# Minibinder mutations against a Rhodoplanes elegans carrier domain-containing protein

Target sequence: MDGTVMSHLTTPMRILDQAQPATRQEQVMVHPKQTAADQVRAVLCSVVSYEPDEITDDRTLYSLHADELEVDEIAVRLEIEFGVRIGADAVSGDTTVAELIATVVGRLEAA

Starting binder: PRRRRRRTDEQRYRDLLELYERYLRYYERRNGGGGADAETRREFRENMRRLEDMIEQLARRIARARRAA

A model of the two together, with the target as the first chain:
Amino acid sequence: MDGTVMSHLTTPMRILDQAQPATRQEQVMVHPKQTAADQVRAVLCSVVSYEPDEITDDRTLYSLHADELEVDEIAVRLEIEFGVRIGADAVSGDTTVAELIATVVGRLEAA
Amino acid sequence: PRRRRRRTDEQRYRDLLELYERYLRYYERRNGGGGADAETRREFRENMRRLEDMIEQLARRIARARRAA
């Protein structure tokens, strides 16, 4: 059973959910900027049914077969996990993985 | 061959409920004393509303599928 009791002030709650037996997950405990791309891909991978190596920078969410509800889920999960505001209009089926990463990074830097 | 299976609506529903509960608890612990600024409160309410809408949409899909089965 994973535990969800711990959180870091600098990261969203998902990254800090390290109460599992493998709490020494340095690779999961990543730098905010350098691993934002990895964290965005992890969110995408949890919503769409593609392998991480198929979630390439130039693919749109539509090409990953995200439906409208899944696009909204991706946006909300990223807002919650990163503690940023992305806004419903910033993410659509036409948004590429690269654009989504850039949006998240840009919002983290503005915060 | 590649695995292209999507989460079922039931799994999506459970995943969103879990996120909703964790997010609510997280927000209440950090901001429950009324210390959050107005922008943070607005973002929280907007995100909660979006999650609730998604959860409701999935609940309706699940109910339809069960009636069709």

All structures described here, and every gain, loss or neutral effect, are computational estimates rather than measurements.

## Step 1: D15W

D15, in the binder's first helix, only grazed target R77. Against the starting design, the first reference, predicted binding was sharply reduced. Tryptophan made no better contact, and binder E43 left target R85. Losing a negative charge near R77 may have mattered, but the contacts hardly explain so large a drop.

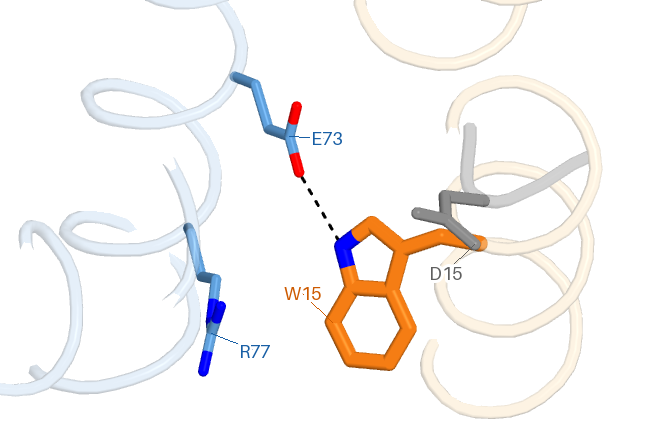
D15W near target E73 and R77, with the old side chain gray, the new one orange and target residues blue. Dashes in these pictures mark polar contacts in a single prediction; the discussion ignores those that don't recur across predictions.

## Step 2: R6K + E46N

Binder loop residue R6 hydrogen-bonded to target S49 and H65 and formed salt bridges with D67 and E70, while E46 in the second helix paired with target R85. Predicted binding was essentially unchanged, so the reference stayed. Lysine kept everything except the D67 bridge, and N46 lost R85. Neither bridge seemed indispensable.

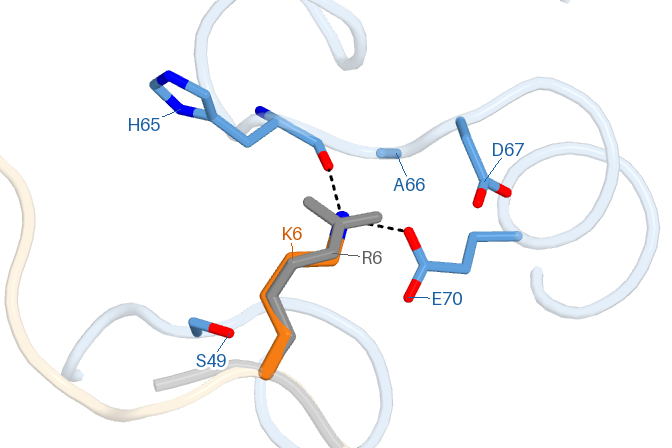
R6K with target S49, H65, D67 and E70.

## Step 3: R7E + R29N

R7, in the binder's opening loop, bridged to target E73 while lying near R77; R29 had no stable contact. The modelled interaction got much weaker. Neither replacement engaged the target. Reversing the charge beside an acidic patch is the likelier cause, although the mutations were not separated.

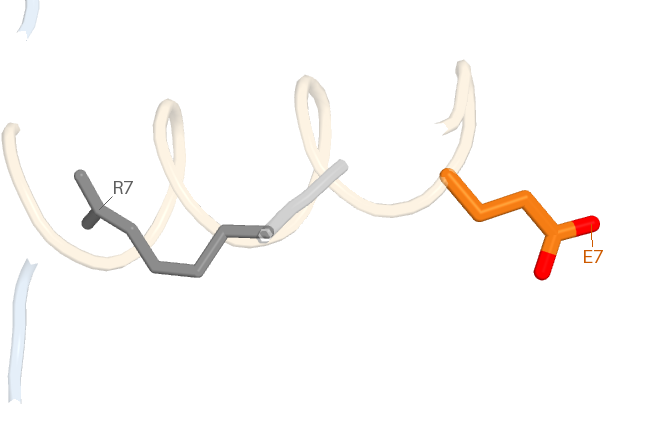
R7E, with the old binder superimposed on the new pose.

## Step 4: R7K

This mutation kept the positive charge of the arginine that paired with target E73. The variant was inferior by the score. Lysine hydrogen-bonded to the target's S46 backbone and lost the bridge. Charge alone was apparently insufficient, perhaps because arginine reaches farther and offers more hydrogen-bond donors.

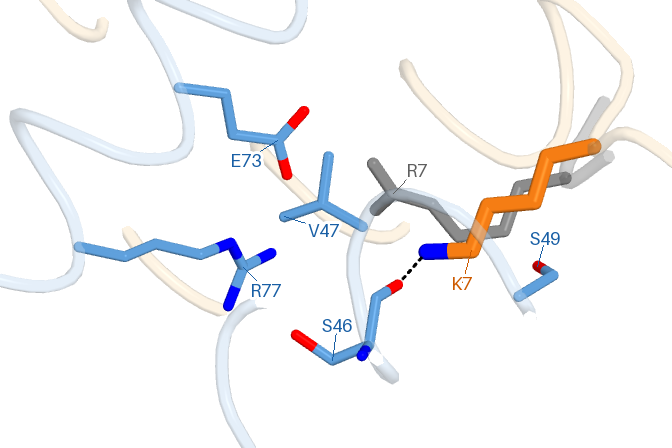
R7K with target S46, E73 and R77.

## Step 5: R5H

Binder loop residue R5 made a backbone hydrogen bond to target S49. The swap left predicted binding about level and was not kept. Histidine only brushed S49, suggesting that the bond contributed little.

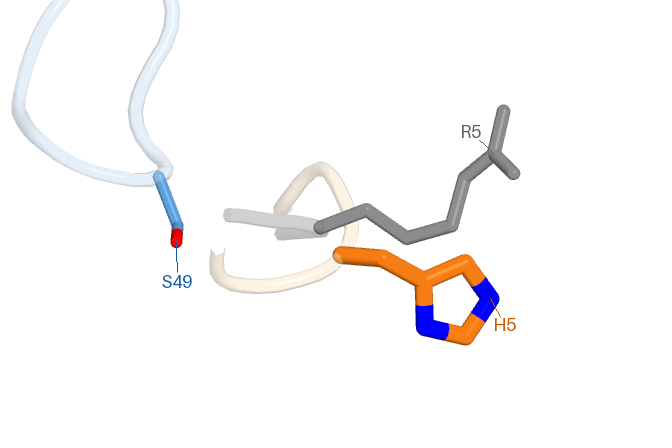
R5H beside target S49.

## Step 6: R30W + G35R

Neither R30, late in the binder's first helix, nor G35, in the following loop, held a steady contact. Predicted binding improved, and this became the reference. The binder repositioned, with W30 resting against target Q20 and P21 while R35 stayed free. Burying the indole may have helped, but so might the added charge or reduced flexibility of the loop.

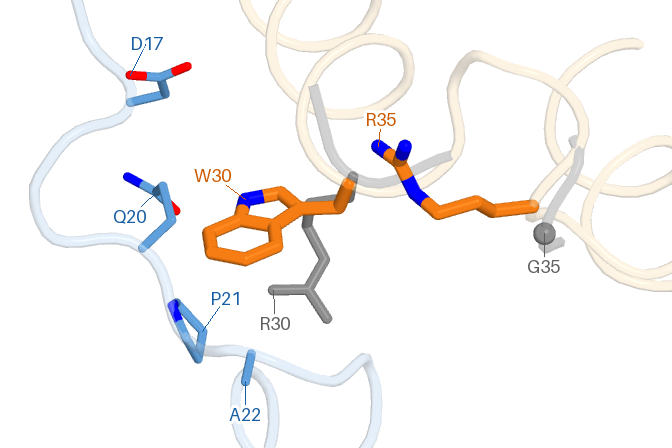
R30W + G35R with target Q20 and P21, the old binder overlaid on the new pose.

## Step 7: Y23F + L58F

Binder Y23 lay against target I80, and L58, in the second helix, against target L69. The pair is expected to hurt binding. Both phenylalanines kept those partners, so the contacts give no clear explanation. The missing hydroxyl or a poorly fitting ring at 58 could be responsible.

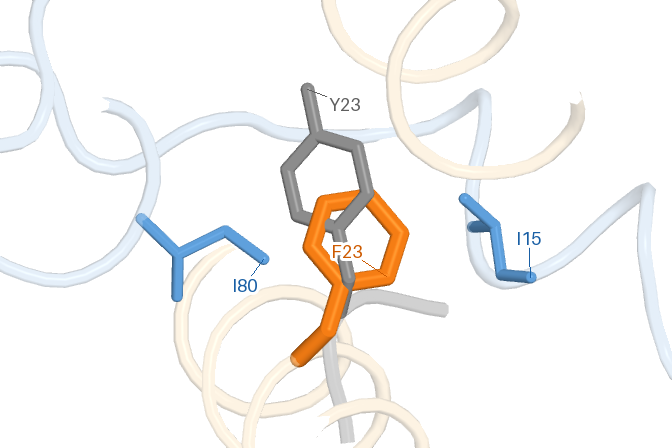
Y23F with target I15 and I80.

## Step 8: R4N + E28R + L51Y

Binder R4 skimmed target S49, E28 had no lasting partner, and L51 in the second helix covered target V76. Predicted binding fell steeply. N4 and R28 made no stable contacts. Y51 still met V76, but binder R50 lost it, and R6 lost target D67. Tyrosine may have been too bulky, though it was not tested alone.

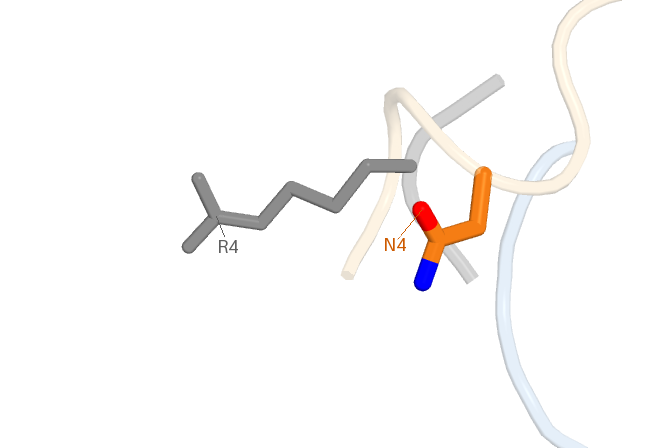
R4N, with the old binder placed on the new pose.

## Step 9: M54R

M54, in the binder's second helix, sat against target L69, D72, E73 and V76. With arginine, the modelled interaction got weaker. R54 bridged to target E68 and D72 but lost E73 and V76, and the shifted binder gave up its bridges to D67 and R85. Accommodating a long, charged side chain probably cost more than the new pairs returned.

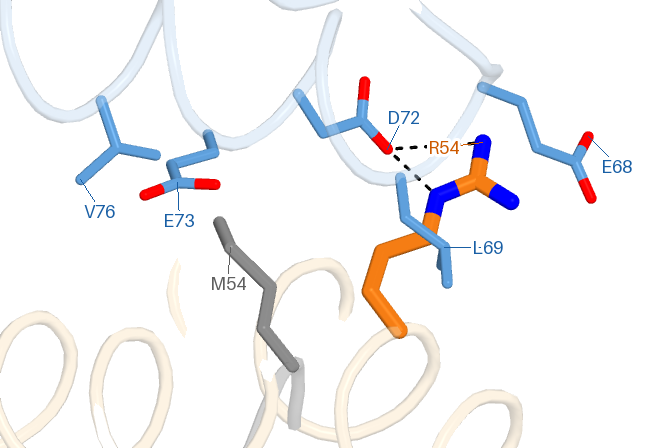
M54R among target E68, L69, D72, E73 and V76.

## Step 10: R2M + R7K + I55L

In the reference, binder R2 leaned on target Y50, R7 bridged to both E70 and E73, and I55 touched target M6. This combination was inferior by the score. M2 only grazed target E51, L55 lost its partner, and K7 again traded salt bridges for the S46 backbone. Given step 4, the lysine likely contributed.

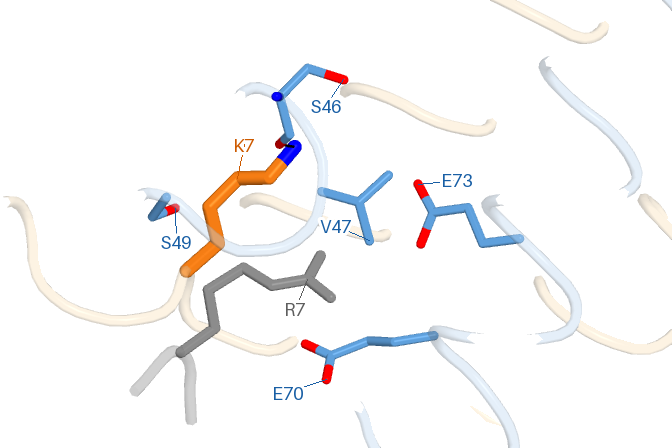
R7K with target S46, E70 and E73.

## Step 11: R4Q + R50W + E52W

Binder R4 brushed target S49. In the second helix, R50 touched target V76 and paired with E79, while E52 met target M6. Predicted binding was greatly reduced. W50 spread from target D72 to A88, but Q4 and W52 held no contacts. Broad aromatic packing may have been a poor exchange for a positive charge among acidic residues, though the other mutations could share the blame.

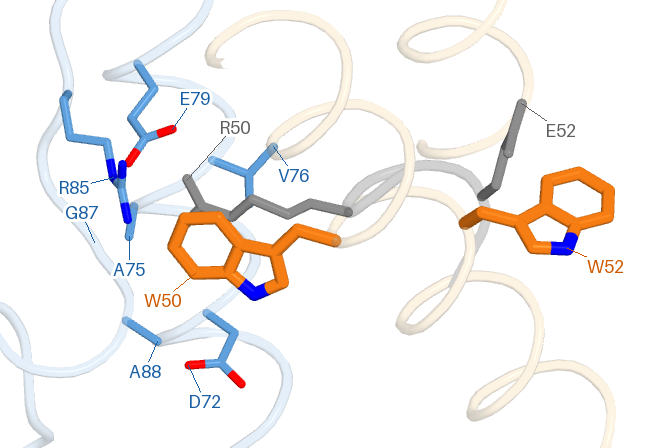
R50W + E52W with target D72, V76, E79 and A88.

## Step 12: E43R + L58Q

Binder E43, in the second helix, bridged to target R24 and lay against R85; L58 contacted target L69. These mutations are expected to hurt binding. R43 moved to target G83, and Q58 almost lost L69. Repulsion from the target's arginines and poorer hydrophobic packing are both plausible causes.

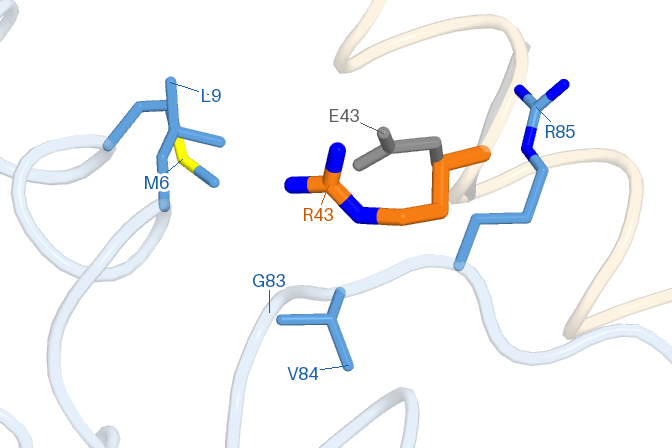
E43R near target G83 and R85, with the old binder superimposed on the new pose.

## Step 13: L24Y

L24, in the binder's first helix, lightly touched target L9, T10 and T11. The modelled interaction was about as strong as before, and the reference stood. Tyrosine found no steady partner, so this position appeared peripheral.

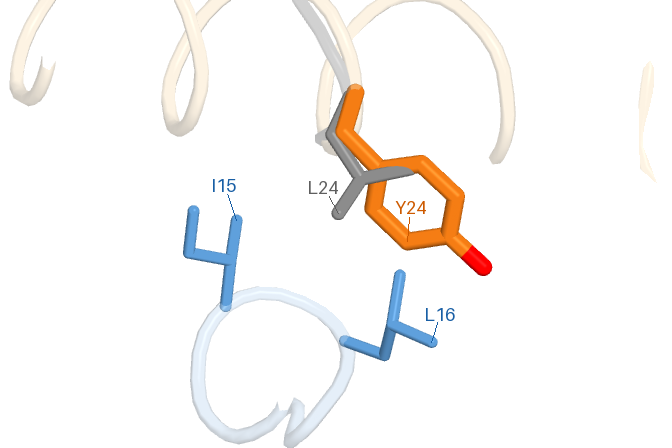
L24Y with target I15 and L16, the old binder overlaid on the new pose.

## Step 14: R6H + R7M + Y13F

Binder R6 and R7 together engaged target H65, D67, E70 and E73, while Y13 grazed target V5. The variant was far inferior by the score. It could not be placed reliably on the target, so its contacts are unknown. Removing both arginines probably cost the loop its electrostatic anchor.

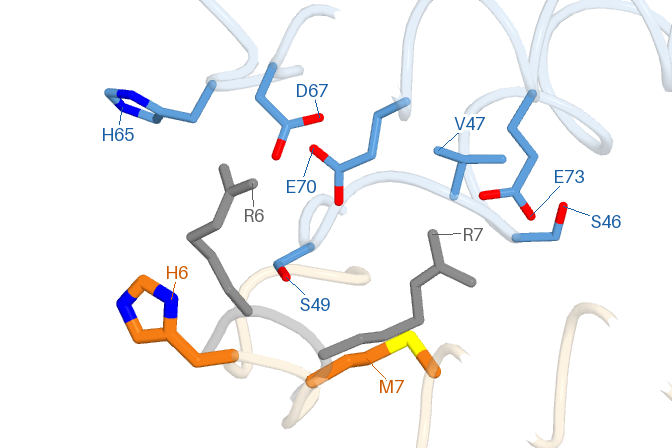
R6H + R7M near target D67, E70 and E73, with the variant placed on the reference pose.

## Step 15: E21H + E46N + L58E

Binder E21 touched target H8, E46 paired with target R85, and L58 lay on target L69. The modelled interaction got far weaker. H21 and N46 had no stable partners, E58 scarcely reached L69, and binder R7 lost target E70. Since E46N was tolerated in step 2, a stronger suspect is the new carboxylate facing a leucine on an acidic surface.

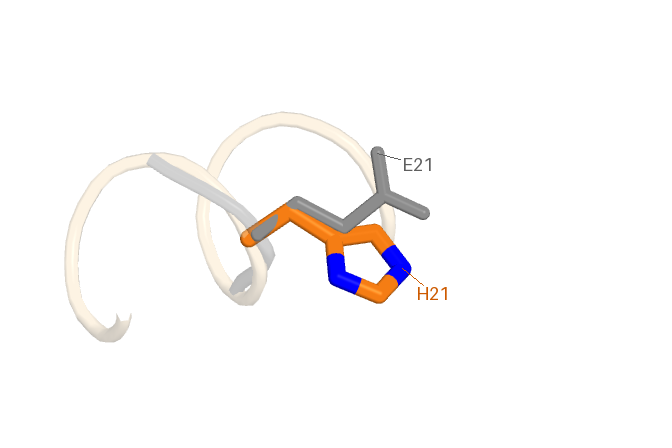
E21H, with the old binder superimposed on the new pose.

## Step 16: M54A

This mutation shortened the binder methionine that spanned target L69, D72, E73 and V76. Predicted binding improved, making this the reference. Alanine touched only L69, while binder L19 moved from target I80 onto E73 and V76. Together with step 9, this suggests that a small residue lets the helices settle more favorably, even though binder E46 lost its bridge to target R85.

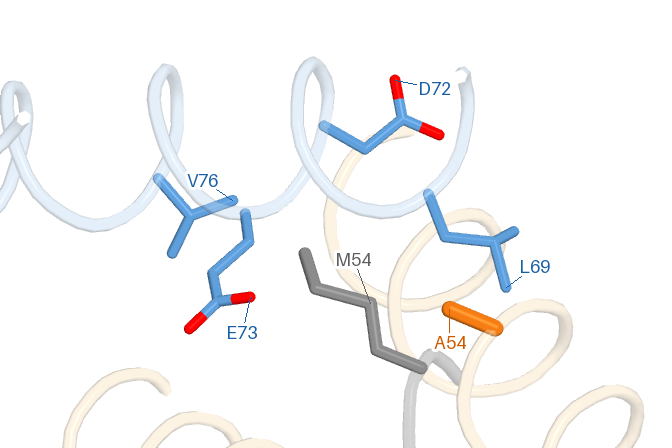
M54A with target L69, D72, E73 and V76.

## Step 17: W30R + T40D + E43N

By this point binder W30 had no steady contact. In the second helix, T40 grazed target R85 and E43 bridged to it. The modelled interaction got stronger, and all three mutations were kept. The restored R30 hydrogen-bonded to the target's G83 backbone. D40 and binder D37 paired with R85, while N43 lay against it and hydrogen-bonded to target E79. A neutral amide may fit better between those opposite charges, but no mutation can be credited individually.

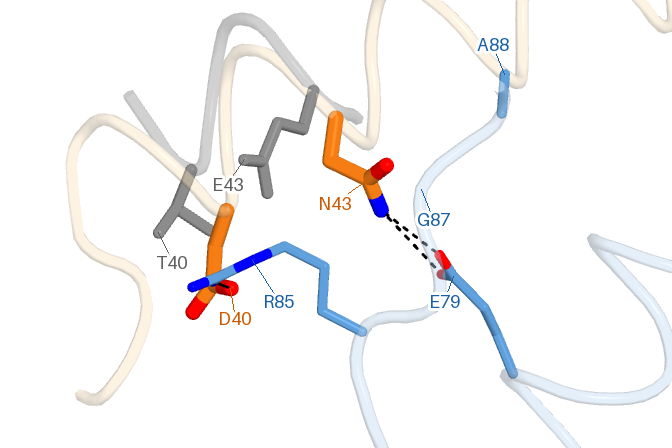
E43N + T40D with target E79 and R85.

## The best design and what this target wants

The step 17 design was the best overall, with a confidently modelled interface and predicted binding far above the start. It carried G35R, T40D, E43N and M54A.

Final binder: PRRRRRRTDEQRYRDLLELYERYLRYYERRNGGGRADAEDRRNFRENMRRLEDAIEQLARRIARARRAA

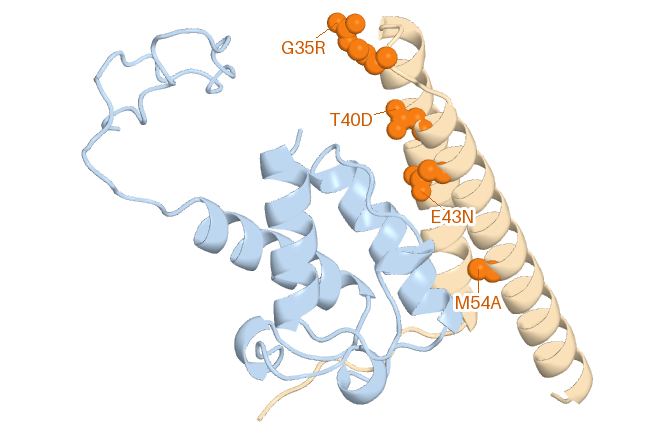
The final complex, with the target pale blue, the binder pale orange and side chains that differ from the start as orange spheres.

The predictions favor positive charges at binder positions 6, 7 and 12, facing target D67, E70 and E73. Position 7 preferred arginine, whereas 6 tolerated lysine. Binder R50 supplied another salt bridge, to target D72.

Along the target's helix, the models favor hydrophobic packing: binder L19 and L51 on V76, Y23 and Y26 on I80, and L58 on L69, with a small residue at 54. Farther along, they favor binder acids at 37 and 40 for target R85, and amides at 43 and 47 for target E79.

The clearest mutations to avoid are tryptophan at binder position 15, lysine at 7 and arginine at 54. Replacing L58, putting aromatic rings at 50 or 51, or placing arginine at 43 also accompanied weaker predicted binding, though only alongside other mutations.